Substitutions in a minibinder against a putative Caudoviricetes peptidase

The target was a putative peptidase from unclassified Caudoviricetes.

Target sequence: MIPVVGPVVQNPSIRHPAVDIACIPGSEVRAMANGHGTFHWDHDMGWVFTQGNISISHLDHKGVDRFYTVGEVISACGSTGRLSAGPHVHIEGPPEVLSRF

Starting binder sequence: SLSHSERMFPRFMKRGRPLVKEYRKEMRKSGLSAADRKEKQRALLAKMQAAHDQVQAEVEAEDEAAARQ

Modelled complex:
Amino acid sequence: MIPVVGPVVQNPSIRHPAVDIACIPGSEVRAMANGHGTFHWDHDMGWVFTQGNISISHLDHKGVDRFYTVGEVISACGSTGRLSAGPHVHIEGPPEVLSRF
Amino acid sequence: SLSHSERMFPRFMKRGRPLVKEYRKEMRKSGLSAADRKEKQRALLAKMQAAHDQVQAEVEAEDEAAARQ
């Protein structure tokens, strides 16, 4: 499941164990797996959604902490947090998740 | 790969920021219909894709030049 529409602008690396996807401000961001998801604020990463070992950062707003199914809207593309250079999501997860992109 | 990707991100963001700024300006205009908003979103996505492709071509050319040395 691709969580947001837009180009991949950074691939995983030793120094960046994540995928960055540029996206339209306010566009929908969707869950990549089934499971309980929670939101927290991080100074550097902004609004962060966590579901198991998957995280999606720089979200526009805090969503609801609850169970999500794959494809369900969790929040929107934002640029929150000190480290965001522009509208994108930063996705961390295990290699099998990050290899989907 | 790794070096390729790390060069991509900052170059893309530099080109992308004015595109997003103009998009936000356009989206604040009054009288936009739902169709107008969808068209502006589609236009921004196309411009982001074009910026991505331009940066990718630039980085690939650098990799090719380095491989010839």

All structures and binding outcomes described here were predicted computationally, and none was measured.

With E6I included, the binder was predicted to fall far short of the baseline, initially the starting design. Binder Glu6, in helix 1, had formed a salt bridge with target Arg15, which isoleucine cannot do. The variant could not be placed reliably on the target, suggesting that the charge pair helped anchor this helix.

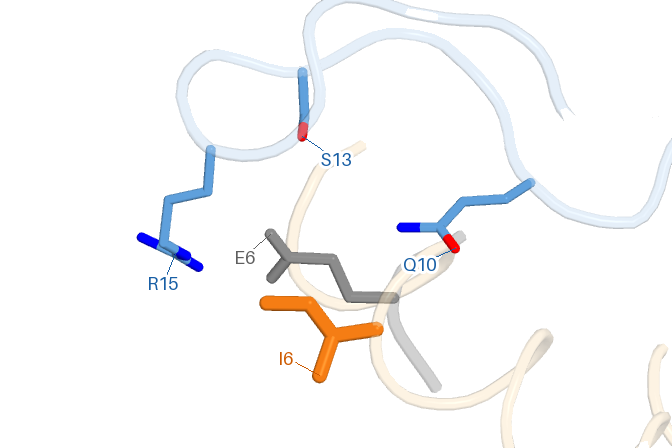
E6I overlaid on the baseline pose near target Gln10, Ser13 and Arg15, with the old side chain gray, the new one orange and target residues blue. Here and below, any dashes link polar atoms that lie close in one sampled model; the discussion ignores those that don't recur across predictions.

Bearing Q41L+H52W, the binder was expected to bind much less strongly. In helix 2, His52 had rested against target Pro7 and hydrogen-bonded to the Val8 backbone. Trp52 contacted target Pro7, Val9 and Ala22 without that bond, while position 41 moved from target Ile24 to Val5. The whole pose changed, and neither substitution could be blamed individually.

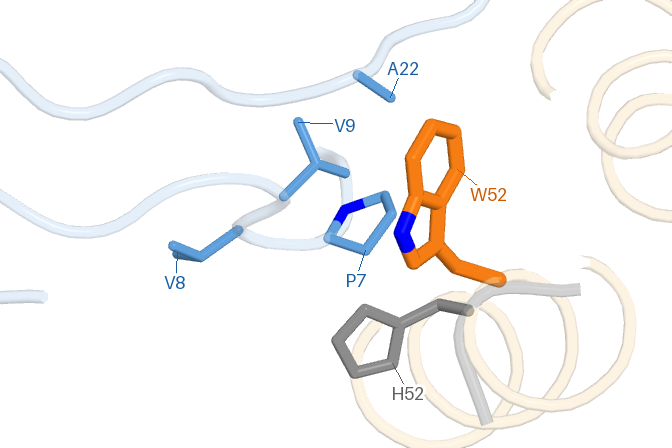
H52W with target Pro7, Val8, Val9 and Ala22.

Modeling suggested that, upon S5R+E6W+L45I, the binder lost much of its affinity. Ser5 had hydrogen-bonded to the backbone of target Asn11, Glu6 had paired with target Arg15, and Leu45 had lain against target Val5. No dependable binding mode emerged. Removing the acid may have been enough, although all three positions could have contributed.

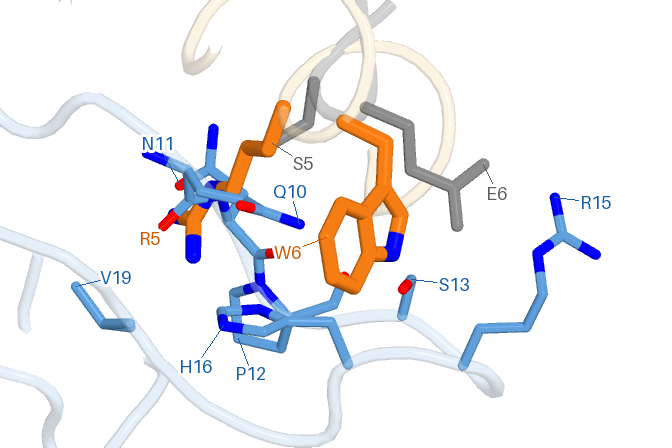
S5R and E6W overlaid on the baseline pose near target Gln10, Asn11, Pro12, Ser13, Arg15, His16 and Val19.

The F9Y+R17F substitutions severely compromised predicted affinity and left the pose uncertain. Binder Phe9 had sat among target Val9, Gln10, Asp20 and His88, whereas Arg17 had only grazed target Ala85. An added hydroxyl might be hard to accommodate in so enclosed a site, but F9Y was not tested alone.

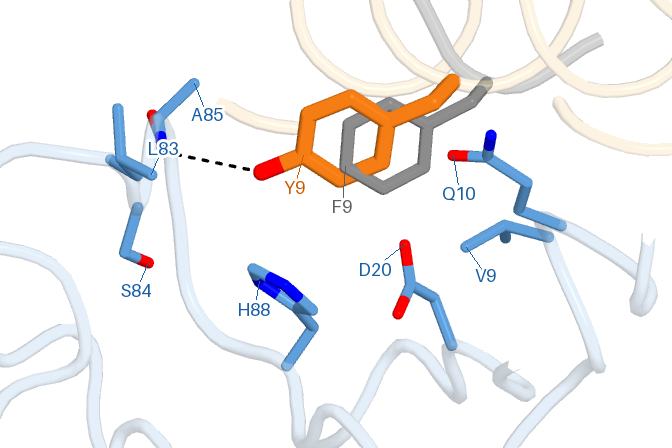
F9Y with target Val9, Gln10, Asp20, Leu83, Ser84, Ala85 and His88.

The S5H variant's computed affinity sank far below the baseline. Ser5 had nestled against target Asn11, close enough to bond to its backbone, and with histidine there the complex could not be modeled convincingly. The ring may have been too bulky for this close approach.

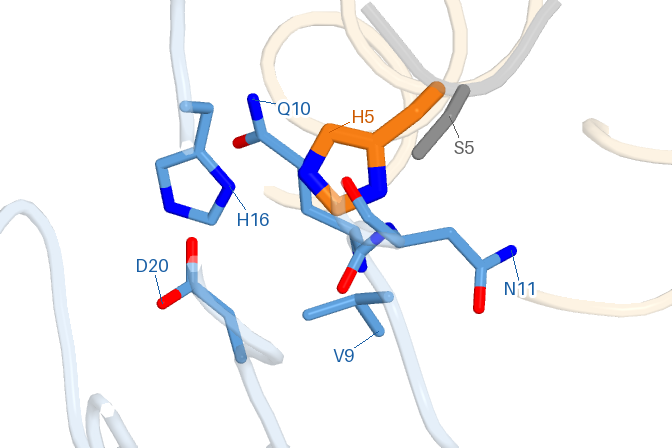
S5H overlaid on the baseline pose near target Val9, Gln10, Asn11, His16 and Asp20.

Taken alone, S5Q was predicted to make binding much less tight. Glutamine can form hydrogen bonds, but its amide lies farther from the main chain than the serine hydroxyl. No reliable pose was found, so polarity alone apparently could not replace the fit against target Asn11.

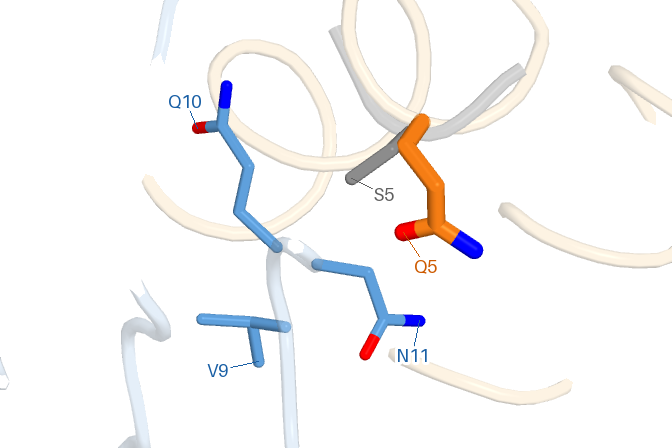
S5Q with target Val9, Gln10 and Asn11.

With S5A in place, the binder was expected to underperform the baseline by a wide margin, again without a settled pose. Alanine removes only the hydroxyl, so bulk could not explain every loss at position 5. In this background, the bond to target Asn11 seemed to matter.

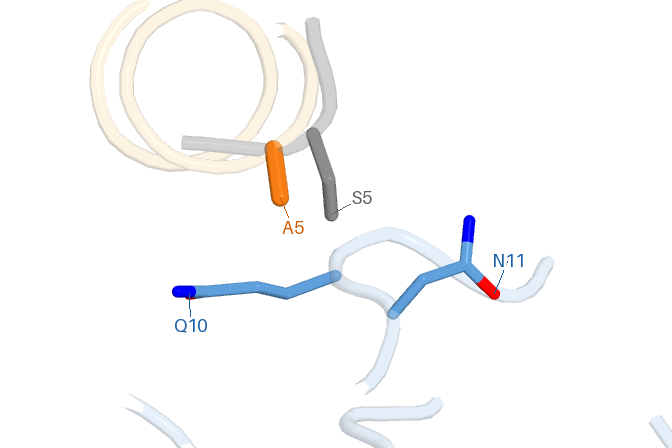
S5A overlaid on the baseline pose near target Gln10 and Asn11.

Bearing Q49F, the binder was predicted to bind more strongly. Gln49, in helix 2, had scarcely reached target Pro7, whereas Phe49 lay against both Gly6 and Pro7. Binder Met48 also gained contact with that proline, although Ser5 fitted less closely against target Asn11 and Gln41 left target Ile24. Glycine and proline expose a surface well suited to a flat aromatic ring, which probably explained the gain. This variant became the baseline.

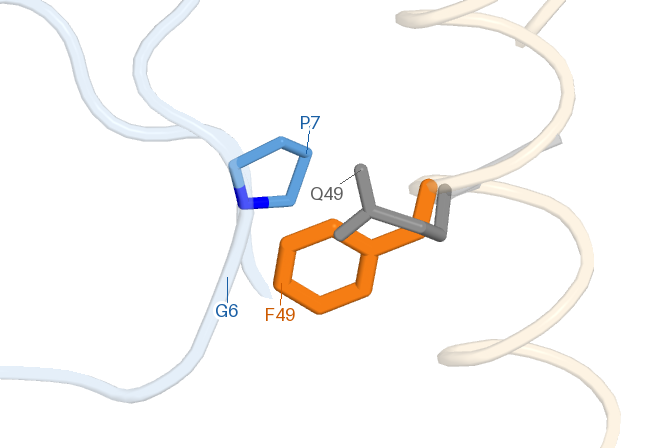
Q49F with target Gly6 and Pro7.

Modeling suggested that, upon R24K, the binder retained about the same affinity. Lys24, in helix 1, leaned on target Pro25 as arginine had, implying that the contact did not require a guanidinium group. The baseline was kept.

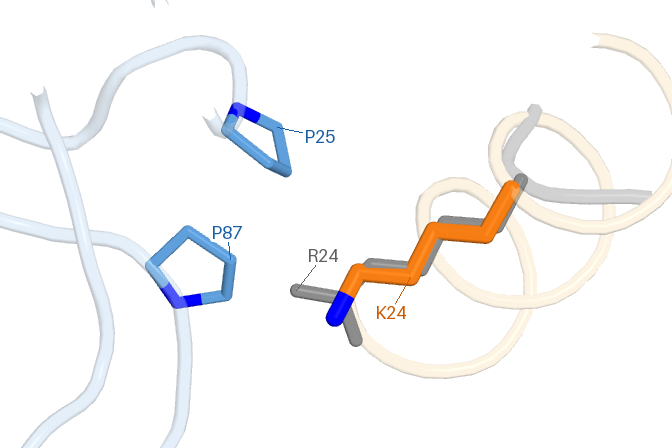
R24K with target Pro25 and Pro87.

The S5G+H52R substitutions boosted predicted affinity. Arg52 preserved both the contact with target Pro7 and the hydrogen bond to the Val8 backbone, as suits a long side chain ending in donors. Gly5 gave up the bond to target Asn11 and only brushed Val9 and Gln10. Elsewhere, binder Gln41 regained target Ile24 and Phe12 lost target Pro7. The serine bond was thus dispensable here, perhaps because glycine allowed a closer approach or Arg52 compensated. Their contributions were not separated, and both were carried forward.

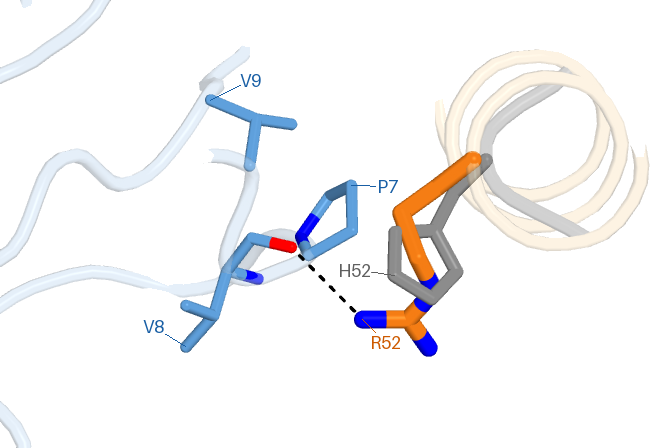
H52R with target Pro7, Val8 and Val9.

The E6N+Y23V+Q41I variant's modeled affinity dropped far below the baseline. Neutral Asn6 could not keep the salt bridge to target Arg15, and binder Ser1 lost its backbone hydrogen bond to the same residue. Val23 fell short of target Ile24 and Pro25, which tyrosine had covered, and Ile41 hardly reached Ile24. Both regions were probably weakened, despite some new contacts elsewhere.

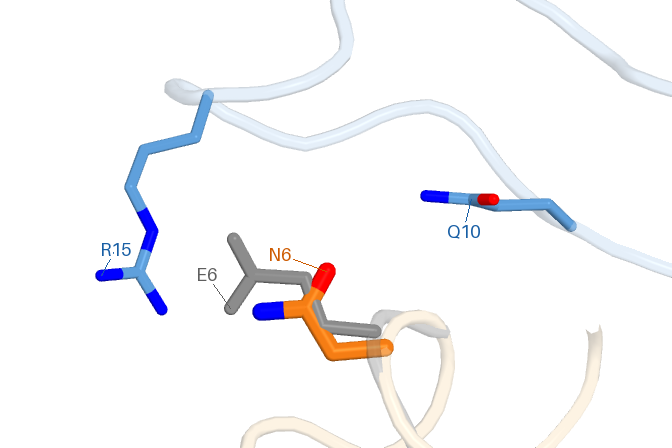
E6N with target Gln10 and Arg15.

Taken together, R17K+R52F were predicted to make binding less tight. Arg17 had by then acquired a hydrogen bond to the backbone of target Ala85, whereas Lys17 made no lasting contact. Phe52 lay against target Pro7 and Val9 but could not bond to the Val8 backbone. Either lost bond might have accounted for the decline.

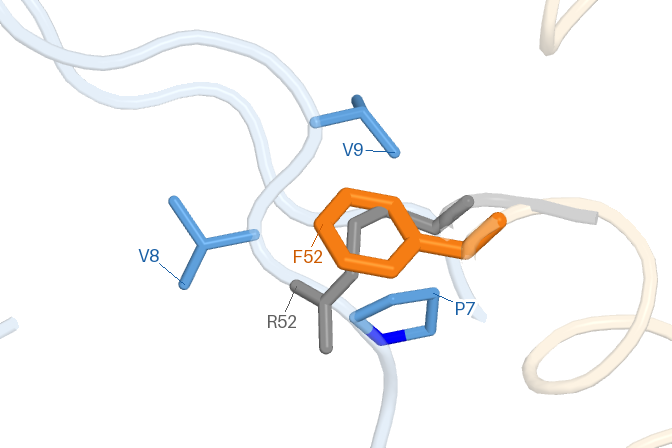
R52F with target Pro7, Val8 and Val9.

With G5S+F49H included, the binder was expected to underperform the baseline. Ser5 restored the bond to target Asn11, but His49 touched only Pro7, where phenylalanine had also covered Gly6, and binder Leu45 lost target Ile24. The smaller, more polar ring plausibly suited this surface less well, although a cost from serine could not be excluded.

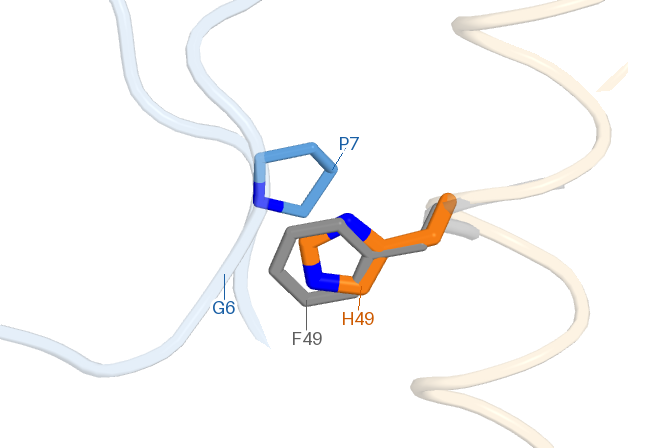
F49H with target Gly6 and Pro7.

Bearing G5S+M8F+A51V, the binder was predicted to bind far less strongly and had no trustworthy pose. Gly5 and Met8 had only skimmed the target around Val9, and Ala51 had made no persistent contact. Larger side chains might have crowded the approach of helix 1, but the contacts did not establish a cause.

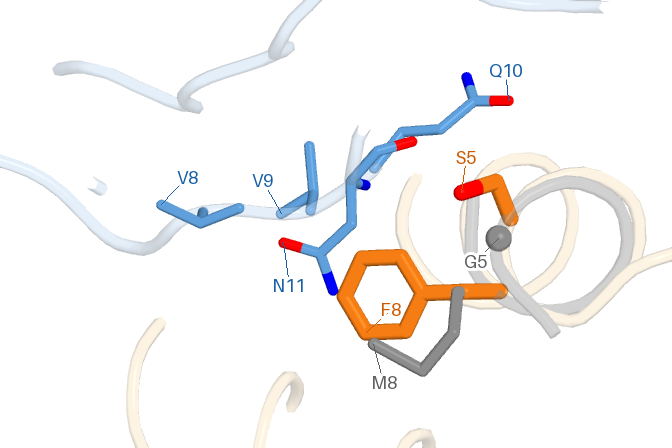
M8F and G5S overlaid on the baseline pose near target Val8, Val9, Gln10 and Asn11.

Modeling suggested that, upon E6D+F12M, the binder suffered a large loss of affinity. Asp6 kept the charge but formed no salt bridge with target Arg15, presumably because it was too short, and the Ser1 bond to that residue also disappeared. Met12 retained target Val9 but not Ala22, which the phenylalanine ring had reached. Both changes may have contributed.

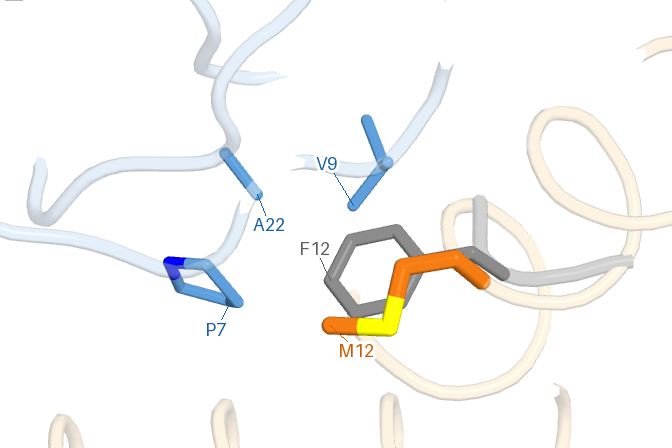
F12M with target Pro7, Val9 and Ala22.

The P10K+R24E+A51V substitutions raised predicted affinity and were carried forward. Positions 10 and 51 made no sustained target contact before or after, and Glu24 only grazed target Pro25, on which arginine had rested. Binder Phe12 regained target Pro7, while Arg17 lost its bond to target Ala85. These contacts did not readily explain the gain. Replacing a proline within helix 1 may have steadied it, but that effect was not isolated.

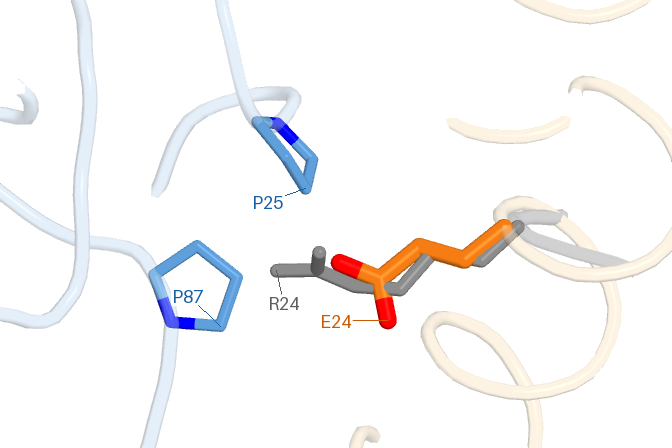
R24E with target Pro25 and Pro87.

The R52Y variant's computed affinity fell below the baseline. Tyr52 contacted target Pro7 and Val9 but, like tryptophan and phenylalanine earlier, made no hydrogen bond to the Val8 backbone. Binder Ser1 also lost its bond to target Arg15, and gains by Phe9 and Met48 did not compensate. This single substitution supported the inference that bonding to Val8 was worth more than additional ring contact.

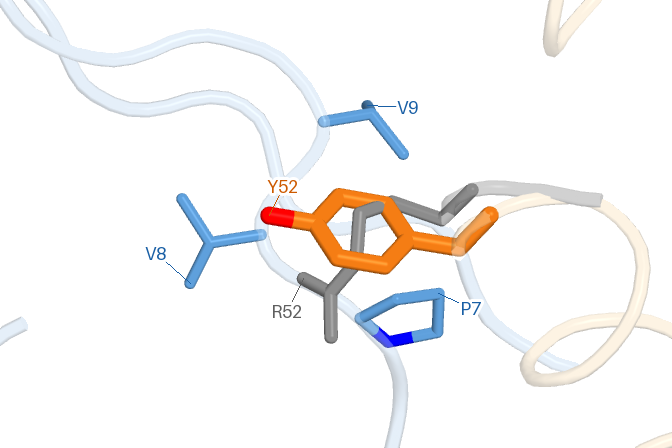
R52Y with target Pro7, Val8 and Val9.

The best design therefore carried S5G+P10K+R24E+Q49F+A51V+H52R. It was predicted to bind far better than the starting design, with a confidently modeled interface.

Final binder sequence: SLSHGERMFKRFMKRGRPLVKEYEKEMRKSGLSAADRKEKQRALLAKMFAVRDQVQAEVEAEDEAAARQ

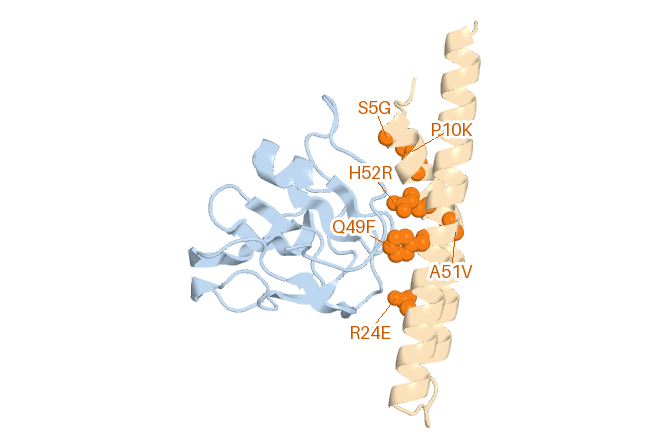
The final complex, with the target pale blue, the binder pale orange and side chains that differ from the start shown as orange spheres.

Overall, the predictions favored a largely nonpolar interface held by a few precise polar contacts. In binder helix 1, they favored Glu6, long enough to pair with target Arg15, and phenylalanines at positions 9 and 12, against target Val9 and His88 and target Pro7, Val9 and Ala22, respectively. Binder Met13, Val20 and Tyr23 covered target Ala85 to His88, Ile24 and Pro25. In helix 2, the predictions favored Phe49 over target Gly6 and Pro7, and a donor such as Arg52 reaching the target Val8 backbone, with binder Gln41, Leu44, Leu45 and Met48 lining target Val5, Pro7, Cys23 and Ile24. Binder position 5 accepted serine or, alongside Arg52, glycine, while position 24 was permissive. The predictions argued against neutralizing or shortening Glu6, placing alanine or larger residues at position 5, and putting phenylalanine, tyrosine or tryptophan at position 52. Changes to Phe9, Phe12 and Tyr23 also fared poorly, although each was tested only in combination.